A nanobody against a Nitrospirota nucleotidyltransferase domain-containing protein

A tyrosine, set in a loop between a helix and a strand, marks this site on a nucleotidyltransferase domain-containing protein from a Nitrospirota bacterium. All structures and binding outcomes described here are computed, not measured.

Target sequence: MATKALKRENRPELRGFVRGVSRDLGDLLEEIILFGSAARGSLKPDSDIDVLVVLKRRSLSSSREVTRLATEMLLRYGRYLSVKIMTRRMFQNLLRLETPFMLNIRRDGKVLWKKG

Starting nanobody: QVQLVESVGGLVQPGDSLRLSCAASGPTSGILLTAWFRQVPGKEREFVSHITILGVALYADSVEGRFTISRDSAKRTVYLQMNTLAPEDTAAYYCAAAGLSGGGLSLRRGIDSWGQGTLVTVSS

Structure prediction before any mutation:
Amino acid sequence: MATKALKRENRPELRGFVRGVSRDLGDLLEEIILFGSAARGSLKPDSDIDVLVVLKRRSLSSSREVTRLATEMLLRYGRYLSVKIMTRRMFQNLLRLETPFMLNIRRDGKVLWKKG
Amino acid sequence: QVQLVESVGGLVQPGDSLRLSCAASGPTSGILLTAWFRQVPGKEREFVSHITILGVALYADSVEGRFTISRDSAKRTVYLQMNTLAPEDTAAYYCAAAGLSGGGLSLRRGIDSWGQGTLVTVSS
């Protein structure tokens, strides 16, 4: 059975993750961004899929829920989601400072979900 | 601590098949997946395959179609069936287990346990 190297937004583990996080976090969710090799279209079979989750605020319960959903995707689809979680405030601060991480997000990132 | 014991490998001819097993003992309830890696001397350890506790498998491109990973939860054992072996498959094969340590989000990088390795040699 061939491993599907799905193009950026078509991966079932990404769709399931985005759907679950948006459903379960509701108004707390600000944005979900794909980055790294998956966003560049160069994902290898043993690579993690890098995802940034931007929240209005962080809590133990919101972080646990994001982690639970990422683990569910691993178990169901066999692919790790390497998830970074930050607040909108931290996201904007890192963007303003032009950290190497945020420059990579600007260059390669693909918005998977954004609050309207 | 989780302990992983690989079966004895072997010396085989090109085109042969070989089945490796990895038996887990100890506190195994936290394992989420079991993986196989291999290493040729002088090279980095290479991912071969893994299988989750729900039976979902993933393979490196170099072995897909020839190798099959499977699990027997009752025996706490994971198998790697290696078919159509070629000289480039010669390596030390390592079983590995990953669990919830490190937050679950980087499970491949958070391997908790390694076996001692077993040598598979495919003659040229």
């Amino acid at each position: 059975m061939a491993t599907k190297a799905l193009k950026r937004e078509n991966r079932p583990e990404l769709r399931g993750f985005v759907r679950g996080v948006s459903r379960d976090l509701g108004d707390l969710l600000e944005e979900i961004i794909l980055f790294g090799s998956a966003a560049r279209g160069s994902l290898k079979p043993d690579s993690d899929i890098d995802v940034l989750v931007v929240l209005k605020r962080r809590s133990l319960s919101s972080s646990r829920e994001v982690t639970r959903l990422a683990t569910e995707m691993l178990l169901r689809y066999g692919r790790y989601l390497s998830v970074k979680i930050m607040t909108r405030r931290m996201f904007q601060n890192l963007l303003r400072l032009e950290t190497p991480f945020m420059l990579n997000i600007r260059r390669d990132g693909k918005v998977l979900w954004k609050k309207g | 601590q989780v302990q992983l014991v690989e079966s004895v490998g072997g010396l085989v001819q090109p085109g042969d098949s070989l089945r490796l097993s990895c038996a887990a003992s100890g506190p195994t309830s936290g394992i989420l997946l079991t993986a196989w890696f291999r290493q040729v001397p002088g090279k980095e350890r290479e991912f071969v395959s893994h299988i989750t506790i729900l039976g979902v498998a993933l393979y490196a491109d170099s072995v897909e179609g020839r190798f099959t990973i499977s699990r027997d939860s009752a025996k706490r054992t994971v198998y790697l069936q290696m078919n159509t072996l070629a000289p480039e498959d010669t390596a030390a094969y390592y079983c590995a287990a990953a669990g919830l340590s490190g937050g679950g989000l980087s499970l491949r990088r958070g391997i908790d346990s390694w076996g001692q390795g077993t040598l598979v040699t495919v003659s040229s």

Numbering runs sequentially along each chain, not by an antibody scheme. At the start, binder Leu33 and Leu107 rest against that tyrosine, target Tyr80. Of the nanobody's recognition loops, CDR1 and CDR2 gather around target Leu75, while CDR3 forms a salt bridge with target Asp46. Each step alters the working design, the best nanobody so far.

Step 1. Val56Asp/Leu105Trp/Leu107Tyr replaces a CDR2 valine lying against target Arg76 and Tyr77, and CDR3 leucines that respectively graze the target's helix and strand and contact its Tyr80. The variant underperforms badly in silico. No reliable pose emerges, so the cause cannot be traced.

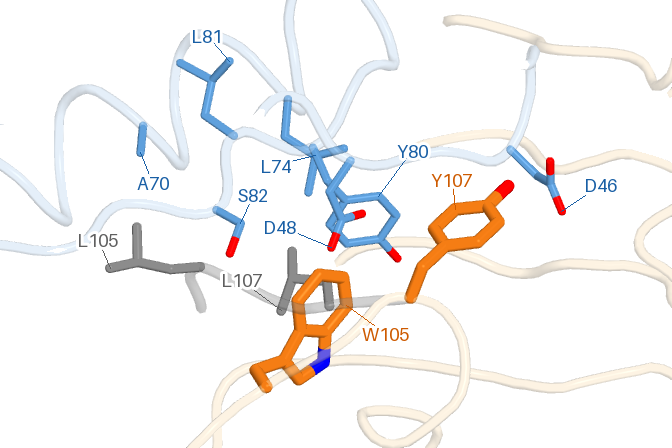
Leu105Trp/Leu107Tyr is overlaid on the earlier pose near target Tyr80 and Ser82, with old side chains gray, new ones orange and target residues blue. These views use one predicted model apiece and draw its polar contacts as dashes; only those that persist from model to model count as bonds in the text.

Step 2. Leu32Pro/Leu54Trp changes leucines in CDR1 and CDR2 that both touch target Leu75. By the model, binding is far less likely, and the nanobody's placement becomes uncertain. Proline may distort its loop, or tryptophan may crowd the target helix.

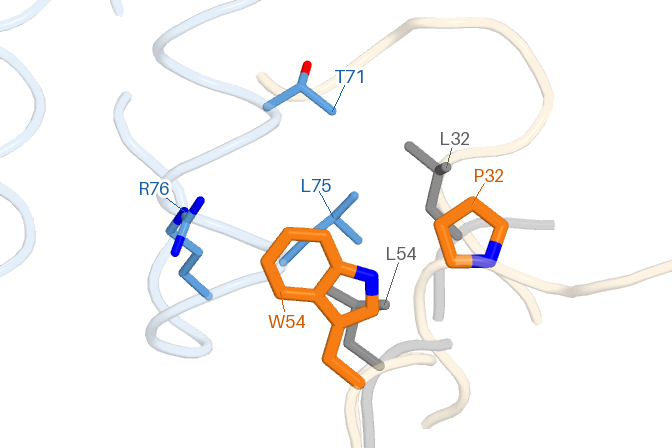
Leu32Pro/Leu54Trp is shown with target Thr71, Leu75 and Arg76.

Step 3. Tyr59Ser removes a CDR2 ring that only brushes target Pro45. The variant performs about equally in silico and is not kept. Serine is just as peripheral, although binder Leu105 gains contact with target Thr71. The ring probably contributes little.

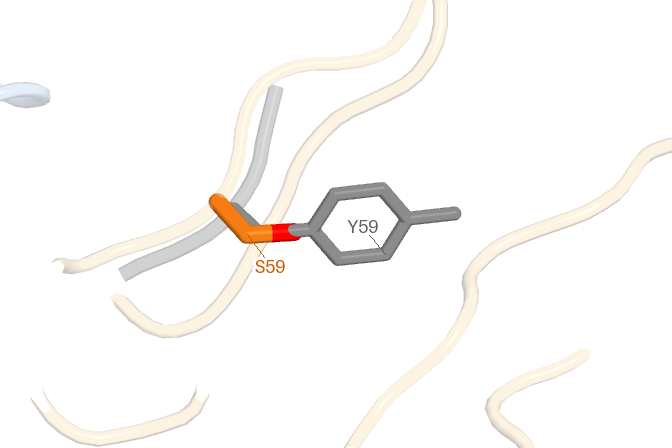
Tyr59Ser appears with no target residue close enough to draw.

Step 4. Leu58Met/Leu105Ala changes a CDR2 leucine skimming target Pro45, Gly78 and Arg79, and a CDR3 leucine skimming target Thr67, Ala70, Leu81 and Ser82. The pair outperforms the start in silico and becomes the working design. Met58 settles against target Arg79 and Ala105 against target Ser82, while binder Leu54 reaches target Arg76. A flexible chain and a smaller one may allow a closer fit, though neither can be credited alone.

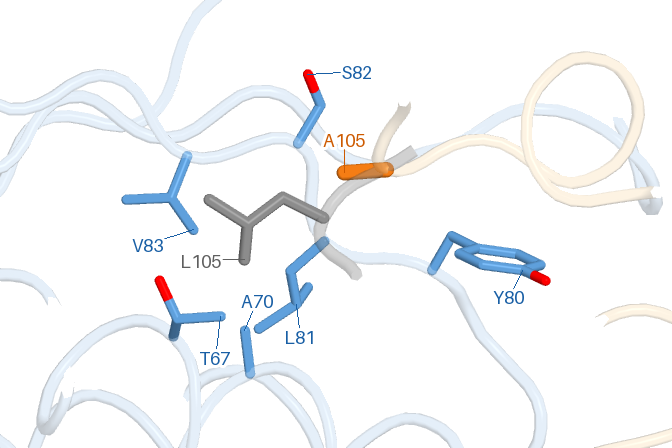
Leu105Ala is shown with target Thr67, Ala70 and Ser82.

Step 5. Met58Trp puts a large ring system where methionine meets target Arg79. The model finds this variant much less likely to bind and gives it no dependable pose. Rigid bulk probably fits poorly between the target's loops.

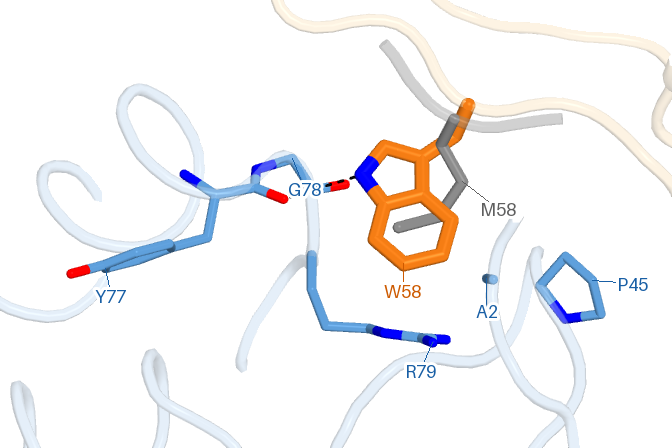
Met58Trp appears beside target Pro45, Gly78 and Arg79.

Step 6. Leu33Met/Thr52Val alters a CDR1 contact with target Leu74 and Tyr80, and a CDR2 threonine that touches target Leu75 and hydrogen-bonds to its backbone. In silico, it underperforms severely, with no trustworthy pose. Valine mimics threonine's shape but lacks its hydroxyl, so a lost hydrogen bond is plausible; methionine may also contribute.

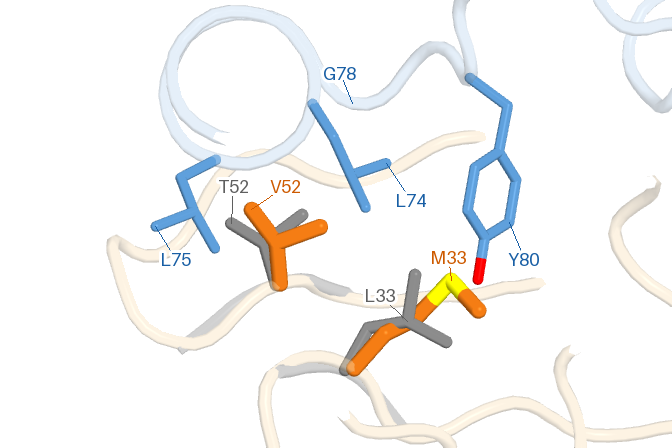
Leu33Met/Thr52Val is shown with target Leu74, Leu75 and Tyr80.

Step 7. His50Gln exchanges the CDR2 residue that hydrogen-bonds to the backbone of target Gly78. Binding becomes less likely, by the model. Glutamine keeps the bond and binder Leu100 gains target Thr71, but binder Leu33, Leu54 and Asp61 lose target Leu74, Arg76 and Pro45, respectively. The histidine ring may help position its surroundings.

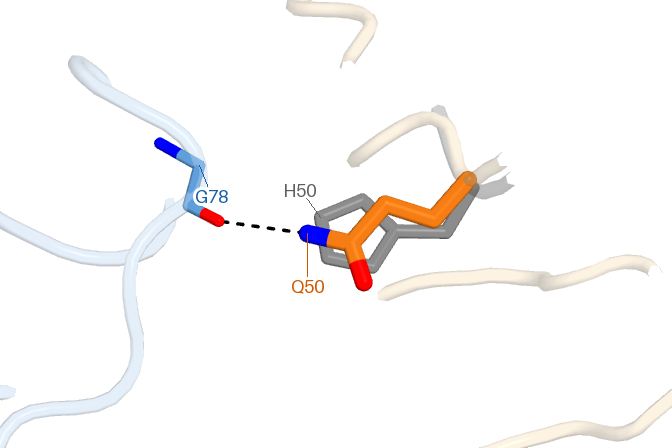
His50Gln appears beside target Gly78.

Step 8. Ser106Gly/Leu107Ala trims CDR3 side chains that contact target Asp48 and Tyr80, respectively. It underperforms the working design in silico. Both new residues make only glancing contact, and binder His50 now touches target Tyr80. Lost packing or a looser loop could be responsible.

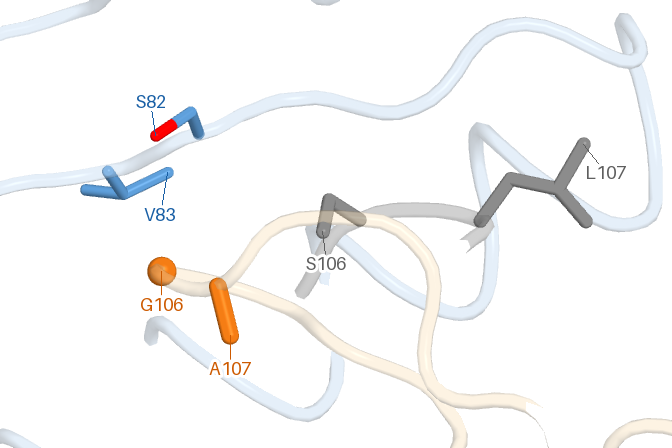
Ser106Gly/Leu107Ala is shown near target Ser82 and Val83, the old binder overlaid on the new pose.

Step 9. Ile53Phe/Leu54Arg/Ser106Asn changes CDR2 residues covering target Leu75 and Arg76, along with the CDR3 serine at target Asp48. The result is far less likely to bind, by the model, and cannot be placed reliably. Arginine might be repelled by target Arg76, but its effect is not isolated.

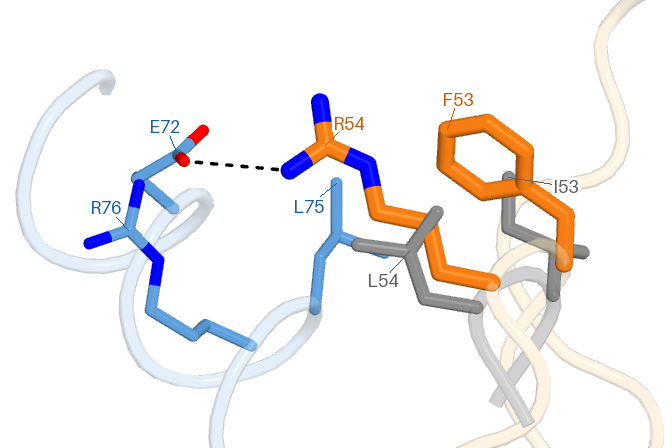
Ile53Phe/Leu54Arg appears with target Glu72, Leu75 and Arg76.

Step 10. Val56Ala shortens the CDR2 side chain resting on target Arg76 and Tyr77. It outperforms the working design by a wide margin in silico and is carried forward. Alanine retains only the Tyr77 contact. Less bulk may ease the approach to the helix end, though the local contacts do not explain so large a gain.

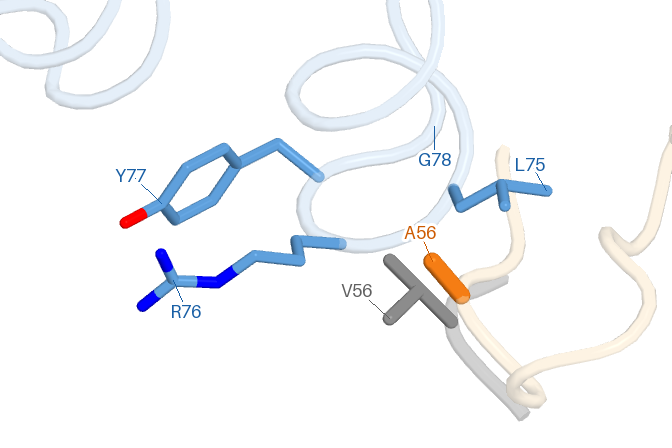
Val56Ala is shown with target Arg76 and Tyr77.

Step 11. Leu107Val shortens a CDR3 residue that, in the new working design, touches target Thr67 and shares a backbone hydrogen bond with target Val83. The variant underperforms heavily in silico. Valine loses both contacts and merely grazes target Asp46, suggesting that the loop has slipped off the strand.

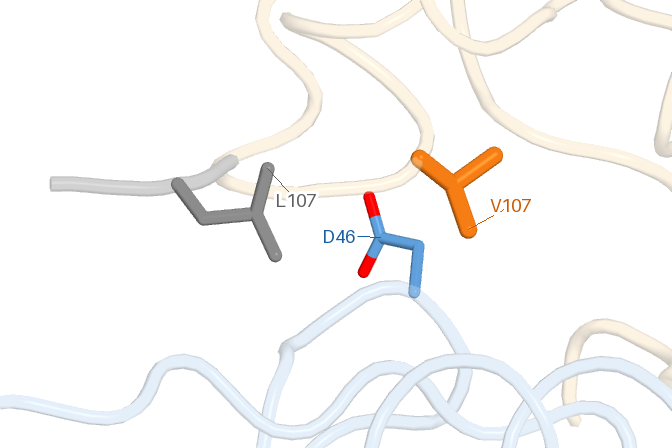
Leu107Val is shown near target Asp46, the old binder overlaid on the new pose.

Step 12. Ile31Val/Leu107Val repeats that change and adds one at a CDR1 position without steady target contact. By the model, binding is again far less likely. Val31 stays uninvolved, and Val107 lies against target Tyr80, apparently a poor exchange for pairing with the strand.

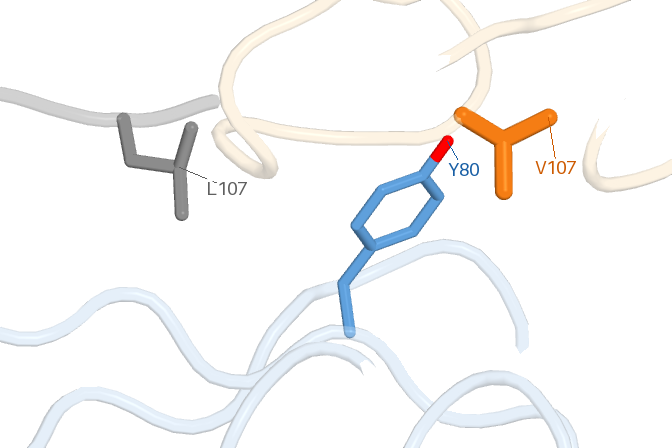
Leu107Val is shown near target Tyr80, the old binder overlaid on the new pose.

Step 13. Gly110Ile adds a side chain where CDR3 lightly touches target Tyr80. This underperforms in silico. The pose shifts: isoleucine presses on Tyr80, and the backbones of binder Gly104 and Ala105 hydrogen-bond to target Tyr80 and Ser82. Binder Leu33 loses Tyr80, however, so the rearrangement may cost more than it gains.

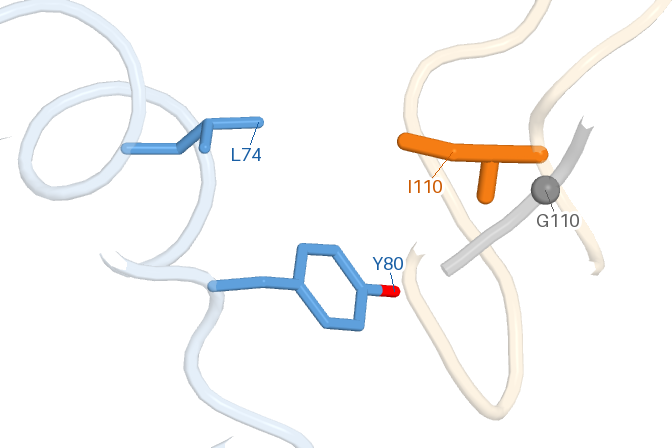
Gly110Ile appears beside target Leu74 and Tyr80.

Step 14. Met58Lys/Leu107Tyr replaces the methionine now spanning target Pro45, Gly78 and Arg79, and the leucine at target Thr67 and Val83. The model rates the pair less likely to bind. In an altered pose, Lys58 touches target Gly78 with its positive charge near Arg79, while Tyr107 moves to target Asp46 and Tyr80. Repulsion and lost strand pairing are both plausible causes.

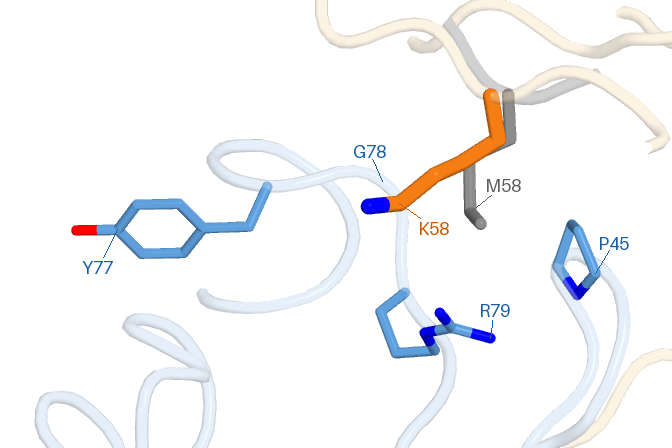
Met58Lys is shown with target Pro45, Gly78 and Arg79.

Step 15. Gly99Tyr replaces a CDR3 glycine whose backbone hydrogen-bonds to target Tyr80. In silico, the variant greatly underperforms. The nanobody shifts, Tyr99 finds no steady partner, and binder Leu33 leaves target Tyr80. Glycine's small size or backbone freedom is probably needed here.

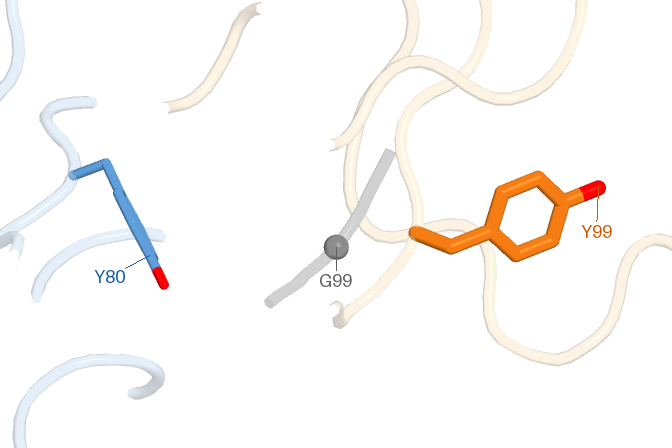
Gly99Tyr appears with target Tyr80.

Step 16. Leu107Pro places proline at the residue touching target Thr67 and paired with target Val83. The design is much less likely to bind, by the model. Proline sits against target Leu74 and Tyr80 instead. Its constrained backbone and missing amide hydrogen probably suit strand pairing poorly.

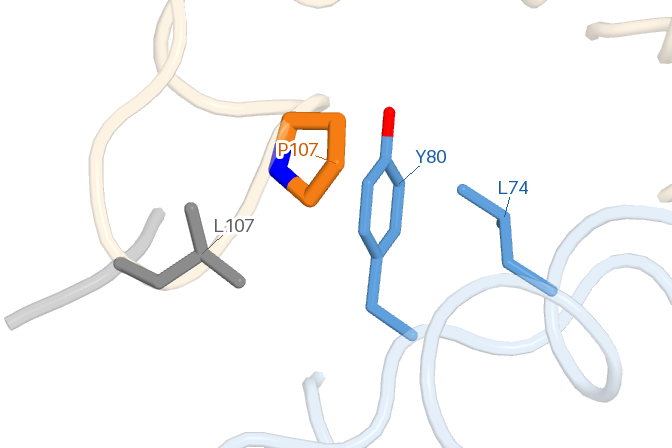
Leu107Pro is shown near target Leu74 and Tyr80, the old binder overlaid on the new pose.

Step 17. Ile53Phe, now alone, enlarges a CDR2 side chain lying on target Leu75. It underperforms in silico. Phenylalanine touches the same leucine, so the contacts leave the decline unexplained.

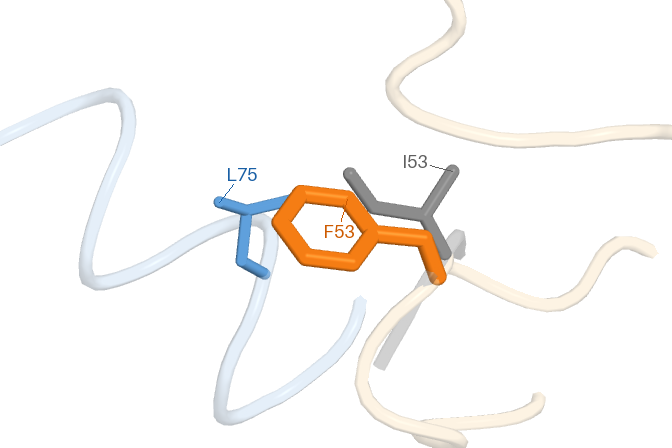
Ile53Phe appears beside target Leu75.

Step 18. Met58Leu/Ala105Phe restores leucine beside target Pro45, Gly78 and Arg79, and enlarges the CDR3 alanine whose backbone now pairs with target Ile85. By the model, binding is far less likely. Leu58 loses Pro45, while Phe105 gives up the pairing and only skims target Asp48 and Tyr80. Bulk at 105 may dislodge the loop, though either change could contribute.

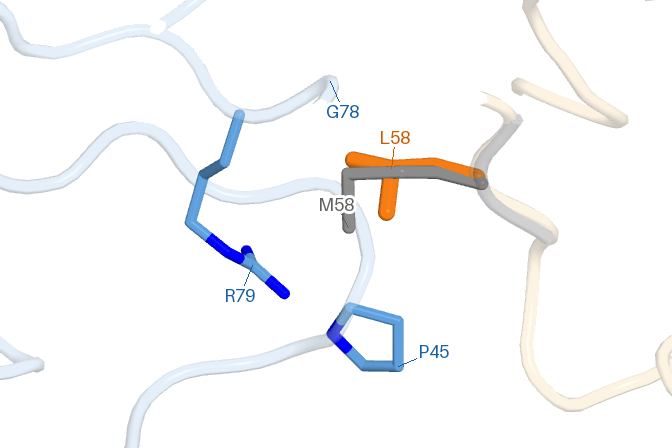
Met58Leu is shown with target Pro45, Gly78 and Arg79.

Step 19. Leu107Val/Gly110Ile/Asp112Val changes the CDR3 leucine at target Thr67 and Val83, the glycine brushing target Tyr80, and an aspartate without steady target contact. The combination outperforms the working design in silico and replaces it. Val107 keeps leucine's contacts and also nestles against target Val83, and the backbone of binder Gly103 hydrogen-bonds to target Thr67. Ile110 hardly meets Tyr80, and Val112 has no steady partner. Since Leu107Val and Gly110Ile each underperform alone, the changes appear interdependent, perhaps through loop shape.

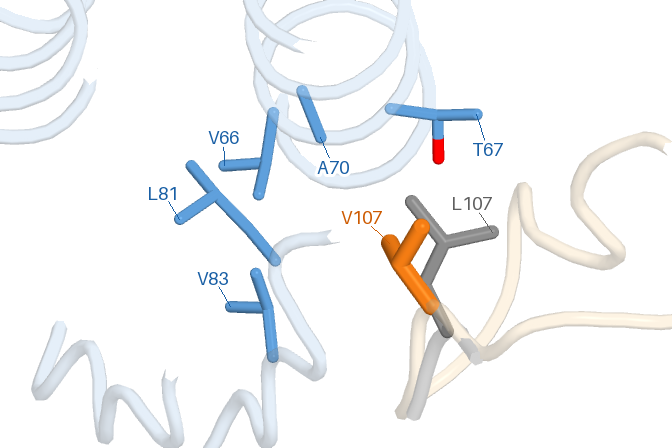
Leu107Val appears with target Thr67, Ala70 and Val83.

The best design overall carries Val56Ala/Leu58Met/Leu105Ala/Leu107Val/Gly110Ile/Asp112Val. It far outperforms the start in silico, with a confidently predicted interface.

Final nanobody: QVQLVESVGGLVQPGDSLRLSCAASGPTSGILLTAWFRQVPGKEREFVSHITILGAAMYADSVEGRFTISRDSAKRTVYLQMNTLAPEDTAAYYCAAAGLSGGGASVRRIIVSWGQGTLVTVSS

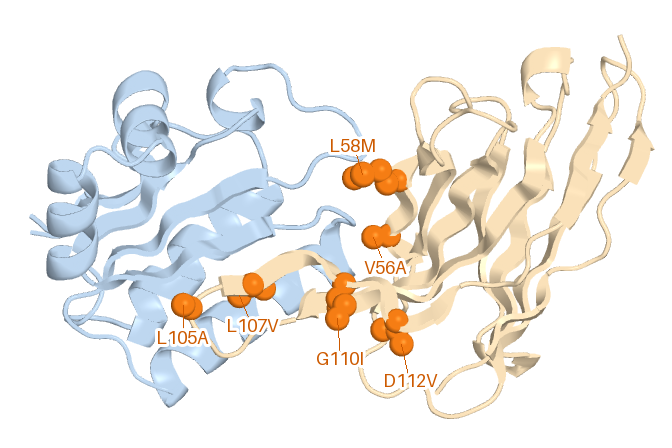
The final complex shows the target in pale blue and the binder in pale orange, with changed side chains as orange spheres.

The predictions favor a binder that covers target Leu74, Leu75 and Tyr80 with aliphatic side chains, supplied here by Leu32, Leu33, Ile53, Leu54 and Leu100. They favor keeping binder His50 and Thr52, which hydrogen-bond to the target backbone, with a small alanine at 56 and a flexible, uncharged methionine at 58. In the final model, binder Arg109 complements the target's acidic loop through a salt bridge with Asp48.

In CDR3, the predictions favor glycine at 99 and a backbone paired with target Val83 and Ile85. Alanine suits position 105, and leucine suits 107, where valine is favored only alongside the changes at 110 and 112. They disfavor aromatic replacements at 53, 58 and 99, proline at 107 and, less certainly, bulk at 105 or positive charge beside the target's arginines.